The starting design is a 94-residue helical minibinder against YhbY, an RNA-binding protein involved in ribosome assembly, from Bacillota. Every structure and binding outcome here is computed, and none has been measured.

Target sequence: MLNSKQRAALKSIASRMDAIFQIGKGGINENMCAAIADALEARELIKISVLDNSSEDVKEAARDMAAITDSEVVAVIGRKIILYKQAEKAENRRISLEI

Starting binder: MSEEALRLAREFLRRVKAEFEELIRRLGEDATVLAYYQIAKRIFESFSPEEREAIKAGTAELLRDEVGDEGYFSQVEGFLFFIVGYVRRELAAR

Predicted complex (target, then binder):
Amino acid sequence: MLNSKQRAALKSIASRMDAIFQIGKGGINENMCAAIADALEARELIKISVLDNSSEDVKEAARDMAAITDSEVVAVIGRKIILYKQAEKAENRRISLEI
Amino acid sequence: MSEEALRLAREFLRRVKAEFEELIRRLGEDATVLAYYQIAKRIFESFSPEEREAIKAGTAELLRDEVGDEGYFSQVEGFLFFIVGYVRRELAAR
């Protein structure tokens, strides 16, 4: 569980990041969620862009993706979703060690 | 979809699969997701920029039932994580 200090730190780190996934008309599927889970294990913190041509409600998509990947929504800023999950493997833990 | 894009995508996937098989043989469950990612990235980067675009398009066609939307592949890092997950799951099913 992230406290408010940890959320602020993660938002600060994420502000300098590029989105690595984009959600369009096809929405979210099982393979995209699996890719997001792998990215979270490798990076712990990722940014996702919901394109204008998507019918997805951005806040609802954030909640659903976090539930499916067992991650936390750090922030929804415009059409960008920031997810965090501490890596399961100790050697992948970097951001989680700093917050 | 161009036959060249499909051929390049098949070649890319074949090379990724072969190197993932080798990594699994050497490290088994000790192989990390980042190790798989770096392999996929290195193989992808061995192609020209024009070929990389063709590979993304060809892969989206080959795997359209798994992808659903080519927009998922607009970013290289997202594409590569998809490839890692897809190939690992395919190998695990054998």

The binder sits mainly on its fourth helix. There, Glu77 pairs with target Arg43, Gly78 makes a backbone hydrogen bond with target Ile20, and Phe81 lies against target Ile20, Asp38, Ala39 and Ala42. Val33, on the second helix, rests on the target helix around Glu41. The end of the binder's third helix and the following loop reach target residues from Ile20 to Met32.

### Round 1: position 66

With leucine in place of Glu66, the binder likely ranks above the starting design. Glu66, on the third helix, makes a backbone hydrogen bond to target Asn31. Leucine packs against Asn31 and makes its backbone bond to target Asn29. The added packing plausibly outweighs a lost contact between binder Asp69 and target Gly26. This variant becomes the parent sequence, meaning the best so far and the basis for the next mutation.

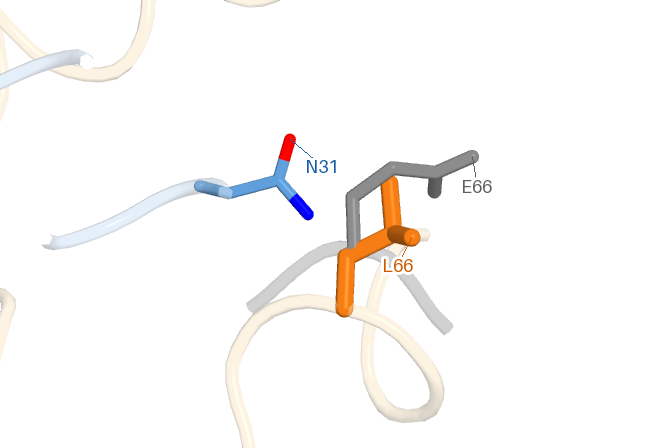
Leucine (orange) in place of Glu66 (gray), with target Asn31 (blue). Dashes in these pictures mark polar contacts in a single prediction; the text goes by what most predictions agree on, which may be fewer bonds.

### Round 2: position 33

For lysine in place of Val33, predicted binding deteriorates relative to the parent sequence. Valine fits against target Asp38, Glu41 and Ala42. Two acidic neighbours might seem to invite a lysine, but the variant cannot be placed reliably on the target. The site probably values a compact nonpolar group over a long charged one, and Val33 stays.

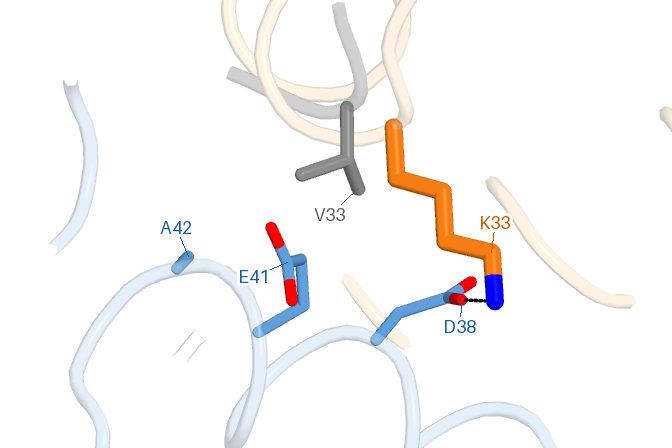
Lysine in place of Val33, with target Asp38, Glu41 and Ala42.

### Round 3: position 77

Once arginine is in place of Glu77, affinity is predicted to be much lower. The glutamate lies against target Ile20 and forms a salt bridge with target Arg43, whereas the variant has no dependable bound arrangement. Reversing the charge presumably turns an attraction into a repulsion, so Glu77 is kept.

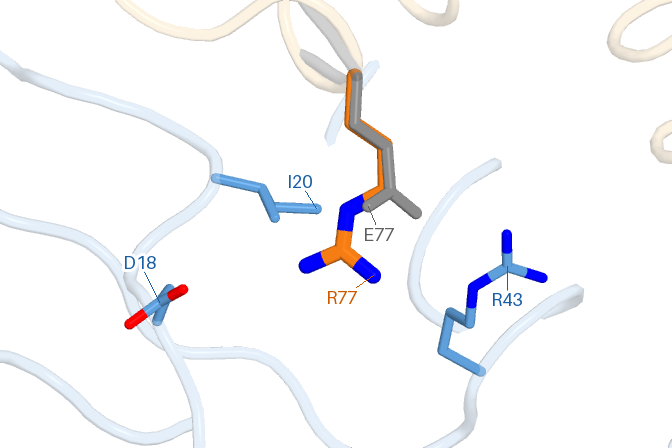
Arginine in place of Glu77, overlaid on the parent's pose, with target Asp18, Ile20 and Arg43.

### Round 4: position 85

The binder is modified with serine in place of Gly85, and its predicted affinity rises sharply. Glycine, on the fourth helix, only grazes target Asp38, while serine packs against target Ala34 and Ala35. A small side chain seems to fill a gap between the two helices, and replacing a flexible glycine may also steady the binder's helix. Ser85 joins Leu66 in the parent sequence.

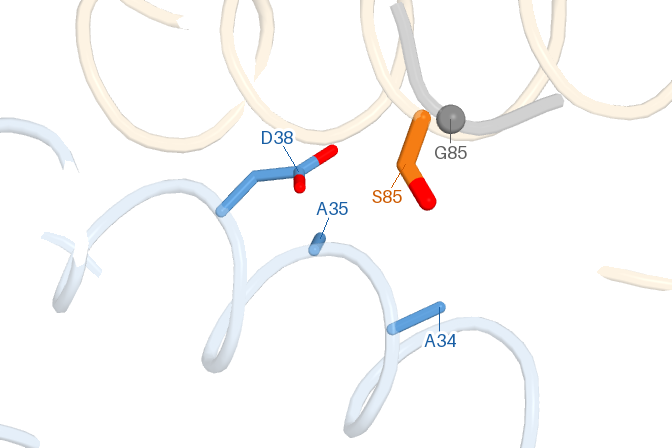
Serine in place of Gly85, with target Ala34, Ala35 and Asp38.

### Round 5: position 85

The predicted affinity with isoleucine in place of Ser85 trails that of the parent sequence by a wide margin. Serine sits against target Ala34 and Ala35, but with isoleucine no convincing complex emerges. The likely problem is size, since a bulky branched side chain would push closely packed helices apart. Serine remains.

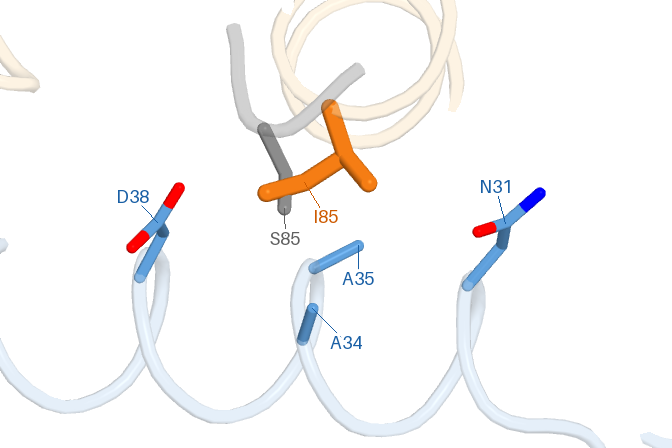
Isoleucine in place of Ser85, with target Asn31, Ala34, Ala35 and Asp38.

### Round 6: position 29

With glutamine in place of Glu29, the binder likely ranks below the parent sequence. Either residue in this loop makes a backbone hydrogen bond to target Lys89, so the contacts do not explain the drop. The mutation is not carried forward.

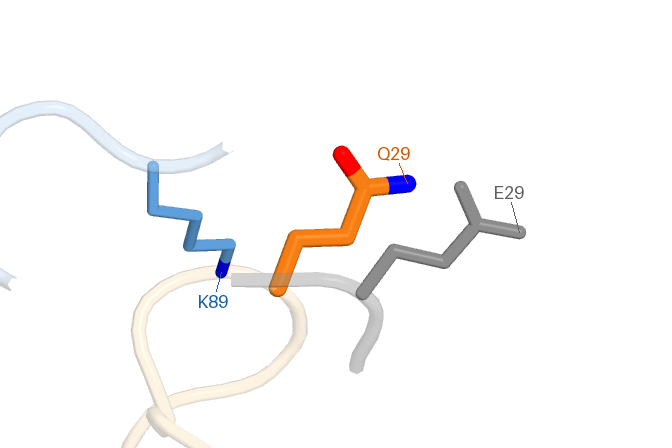
Glutamine in place of Glu29, with target Lys89.

### Round 7: position 81

For alanine in place of Phe81, modelled binding deteriorates severely. In the parent sequence the ring touches target Ile20, Asp38, Ala39, Ala42 and Arg43, bridging a loop and a helix. The alanine variant has no well-defined position on the target. A methyl group cannot cover that surface, which suggests the ring is a central anchor. Phe81 is retained.

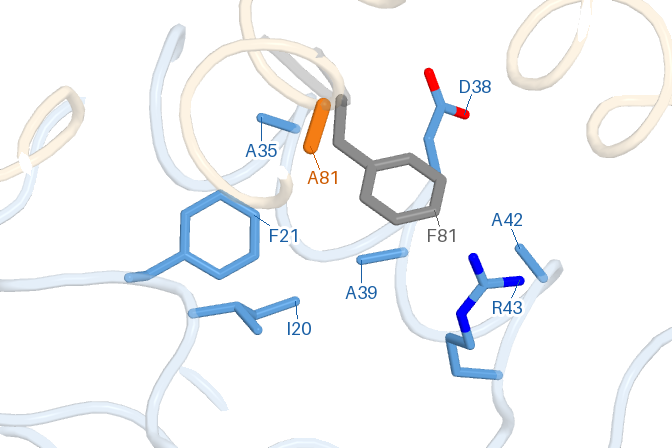
Alanine in place of Phe81, overlaid on the parent's pose, with target Ile20, Phe21, Ala35, Asp38, Ala39, Ala42 and Arg43.

### Round 8: position 77

Once phenylalanine is in place of Glu77, expected affinity is far lower. A ring might in principle pack on target Ile20, but it cannot replace the salt bridge to target Arg43, and the binder's placement becomes uncertain. Since neutral and positive replacements both fare badly, the negative charge itself probably matters, although both are also bulkier than glutamate. Glu77 stays.

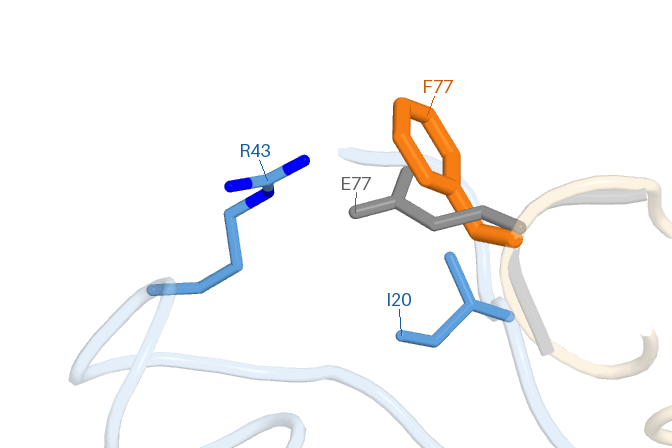
Phenylalanine in place of Glu77, overlaid on the parent's pose, with target Ile20 and Arg43.

### Round 9: position 82

Here the binder takes tyrosine in place of Phe82, and its computed affinity falls. Both rings lie against target Asn31 and Ala35, so the contacts give no clear cause. The extra hydroxyl may crowd the site or be partly buried without a good partner. The parent sequence keeps phenylalanine.

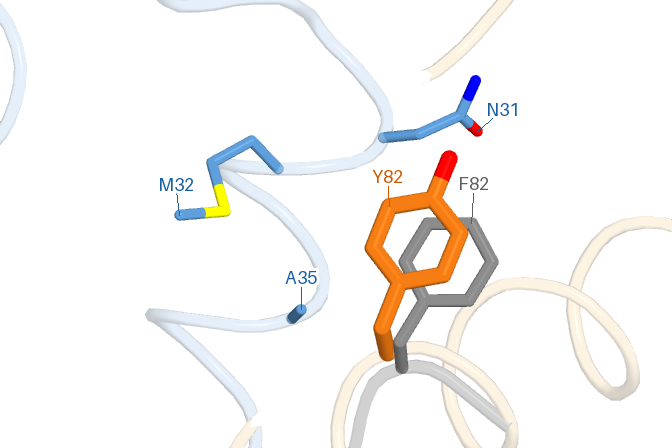
Tyrosine in place of Phe82, with target Asn31, Met32 and Ala35.

### Round 10: position 67

The predicted affinity with aspartate in place of Val67 roughly equals that of the parent sequence. Both residues, on the third helix, only brush target Asn29. So little contact would explain why exchanging a nonpolar group for a charge hardly registers. With no gain, Val67 is left as it is.

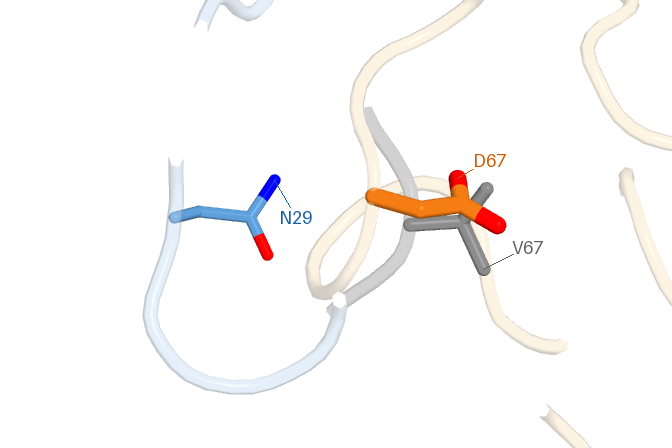
Aspartate in place of Val67, with target Asn29.

### Round 11: position 69

With glutamine in place of Asp69, the design likely ranks below the parent sequence as a binder. This loop position rests on target Gly24 before and after, leaving the loss unexplained by contacts. Aspartate's short side chain often stabilizes turns, so loop shape is one possible cause. Asp69 is kept.

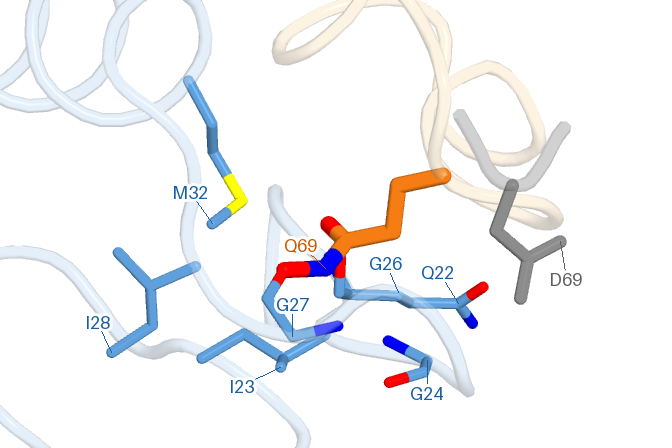
Glutamine in place of Asp69, with target residues including Gln22, Ile23, Gly24 and Gly26.

### Round 12: position 37

For valine in place of Tyr37, predicted binding worsens greatly. The tyrosine, on the second helix, only skims target Arg43, and valine has no consistent contact.

Elsewhere, binder Glu29 and Arg89 lose their hydrogen bonds to target Lys89 and Asn31, respectively, and binder Val33 comes off target Ala42. Binder Phe81 gains contact with target Phe21, and binder Ser85 bonds to the backbone of target Ala35, apparently without compensating. These scattered changes suggest that Tyr37 helps hold the binder's helices in position, and it stays.

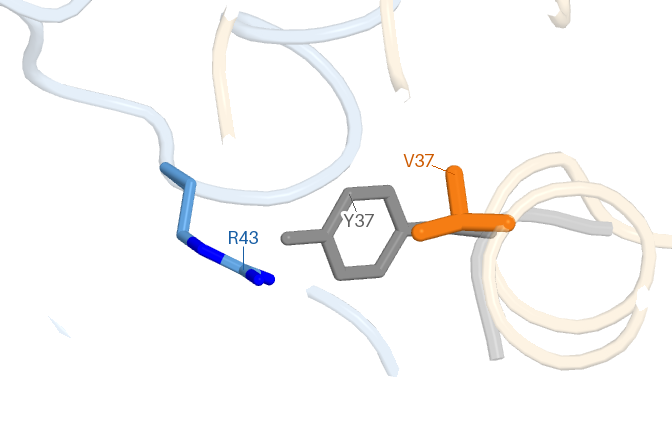
Valine in place of Tyr37, with target Arg43.

### Round 13: position 34

Once glutamate is in place of Leu34, affinity is predicted to be higher. Leucine, on the second helix, touches target Ala42. Glutamate instead forms a salt bridge with target Arg43, which already pairs with binder Glu77, and this charge pairing probably drives the gain. Binder Ala31 also picks up a backbone hydrogen bond to target Lys89, and binder Phe82 takes over from Tyr72 against target Met32. Glu34 enters the parent sequence.

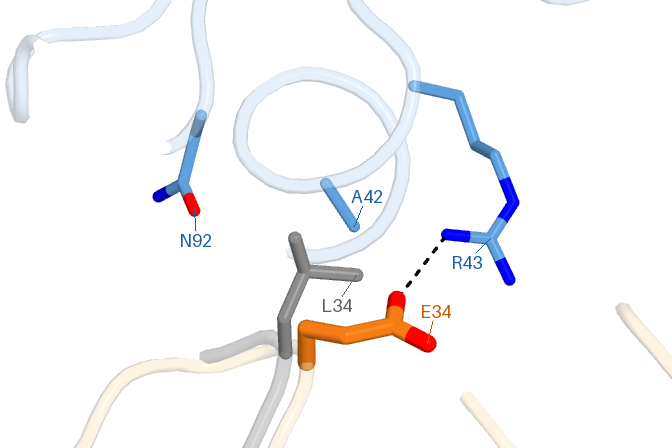
Glutamate in place of Leu34, with target Ala42, Arg43 and Asn92.

### Round 14: position 70

The binder now receives alanine in place of Glu70, and its modelled affinity holds about steady. Glutamate lies against target Ile23 and hydrogen-bonds to the backbone of target Gly24, while alanine makes no lasting contact. Perhaps these loop interactions only just repay the cost of ordering and desolvating the glutamate. The parent sequence is unchanged.

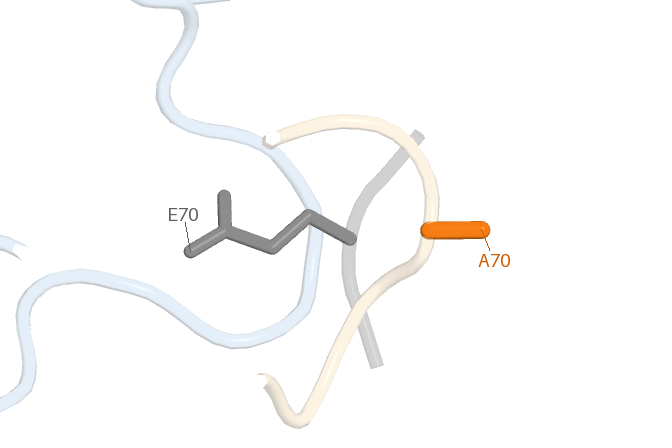
Alanine in place of Glu70, with the parent overlaid on the new pose and no target residue near enough to draw.

### Round 15: position 29

The expected affinity with tyrosine in place of Glu29 about matches that of the parent sequence. The backbone hydrogen bond to target Lys89 persists, and binder Asp30 adds another. Binder Asp69 gains packing and a hydrogen bond at target Gly24, while binder Phe82 loses target Met32. Since neutral tyrosine is tolerated, lost charge alone is a weak explanation for the glutamine result, though the parent sequence has changed since then. Glu29 remains.

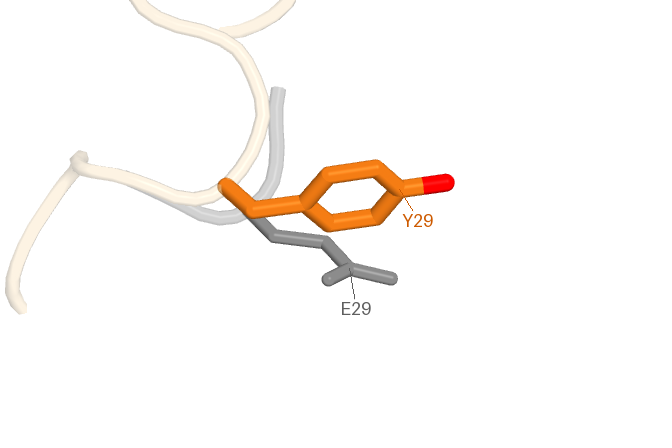
Tyrosine in place of Glu29, with no target residue close enough to show.

### Round 16: position 85

With leucine in place of Ser85, the binder likely ranks far below the parent sequence. By now serine packs against target Ala34 and Ala35 and hydrogen-bonds to their backbone and to target Asp38. Leucine keeps the packing and reaches target Asn31, but cannot make those bonds. Binder Arg88 also loses its salt bridge to target Asp38, although binder Tyr72 regains target Met32. Together with the isoleucine result, this points to a tight space suited to a small polar residue, and Ser85 is kept.

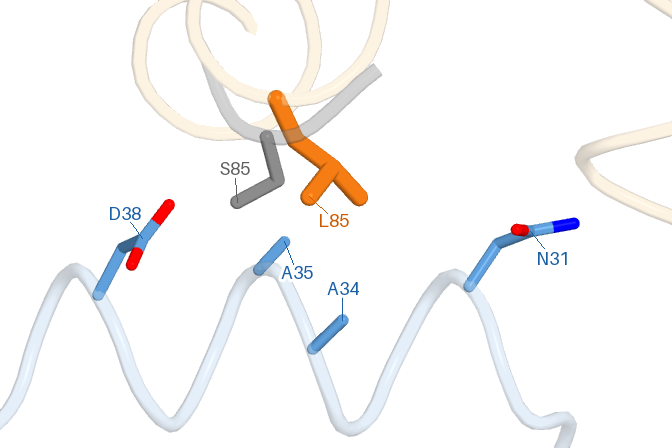
Leucine in place of Ser85, with target Asn31, Ala34, Ala35 and Asp38.

### The resulting design and what the predictions favor

The best design of the series has glutamate in place of Leu34, leucine in place of Glu66 and serine in place of Gly85. It is predicted to bind far better than the start, with a confidently modelled interface.

Final binder: MSEEALRLAREFLRRVKAEFEELIRRLGEDATVEAYYQIAKRIFESFSPEEREAIKAGTAELLRDLVGDEGYFSQVEGFLFFIVSYVRRELAAR

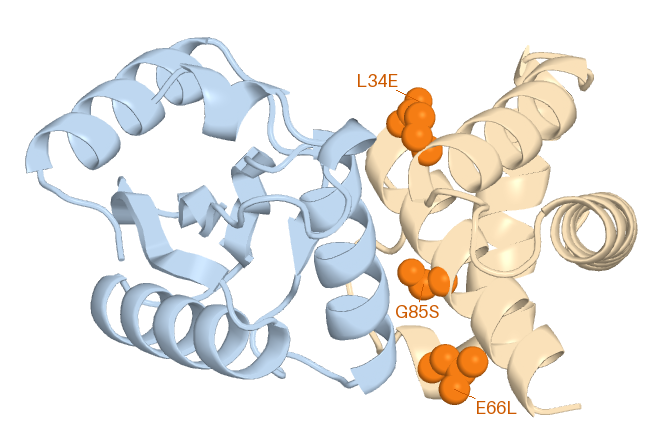
The final complex, with the target pale blue, the binder pale orange and the side chains that differ from the start as orange spheres.

The predictions favor a binder whose fourth helix lies close against the target helix spanning Glu30 to Arg43. That binder helix does best with glutamate at 77 for target Arg43, a large ring at 81, phenylalanine over tyrosine at 82, and a small hydrogen-bonding serine at 85, facing target Ala34 and Ala35. Support comes from the binder's compact Val33, another acid for target Arg43 at position 34, and leucine at 66 against target Asn31. Binder Tyr37 and Asp69 appear worth keeping despite little direct contact, while positions 67 and 70 tolerate the mutations tried, and 29 accepts tyrosine but loses ground with glutamine.

The changes to avoid most, on these predictions, are bulky nonpolar residues at 85, loss of the acid at 77, and trimming the rings at 81 or 37. Lysine at 33 is also disfavored, even with acidic target residues beside it.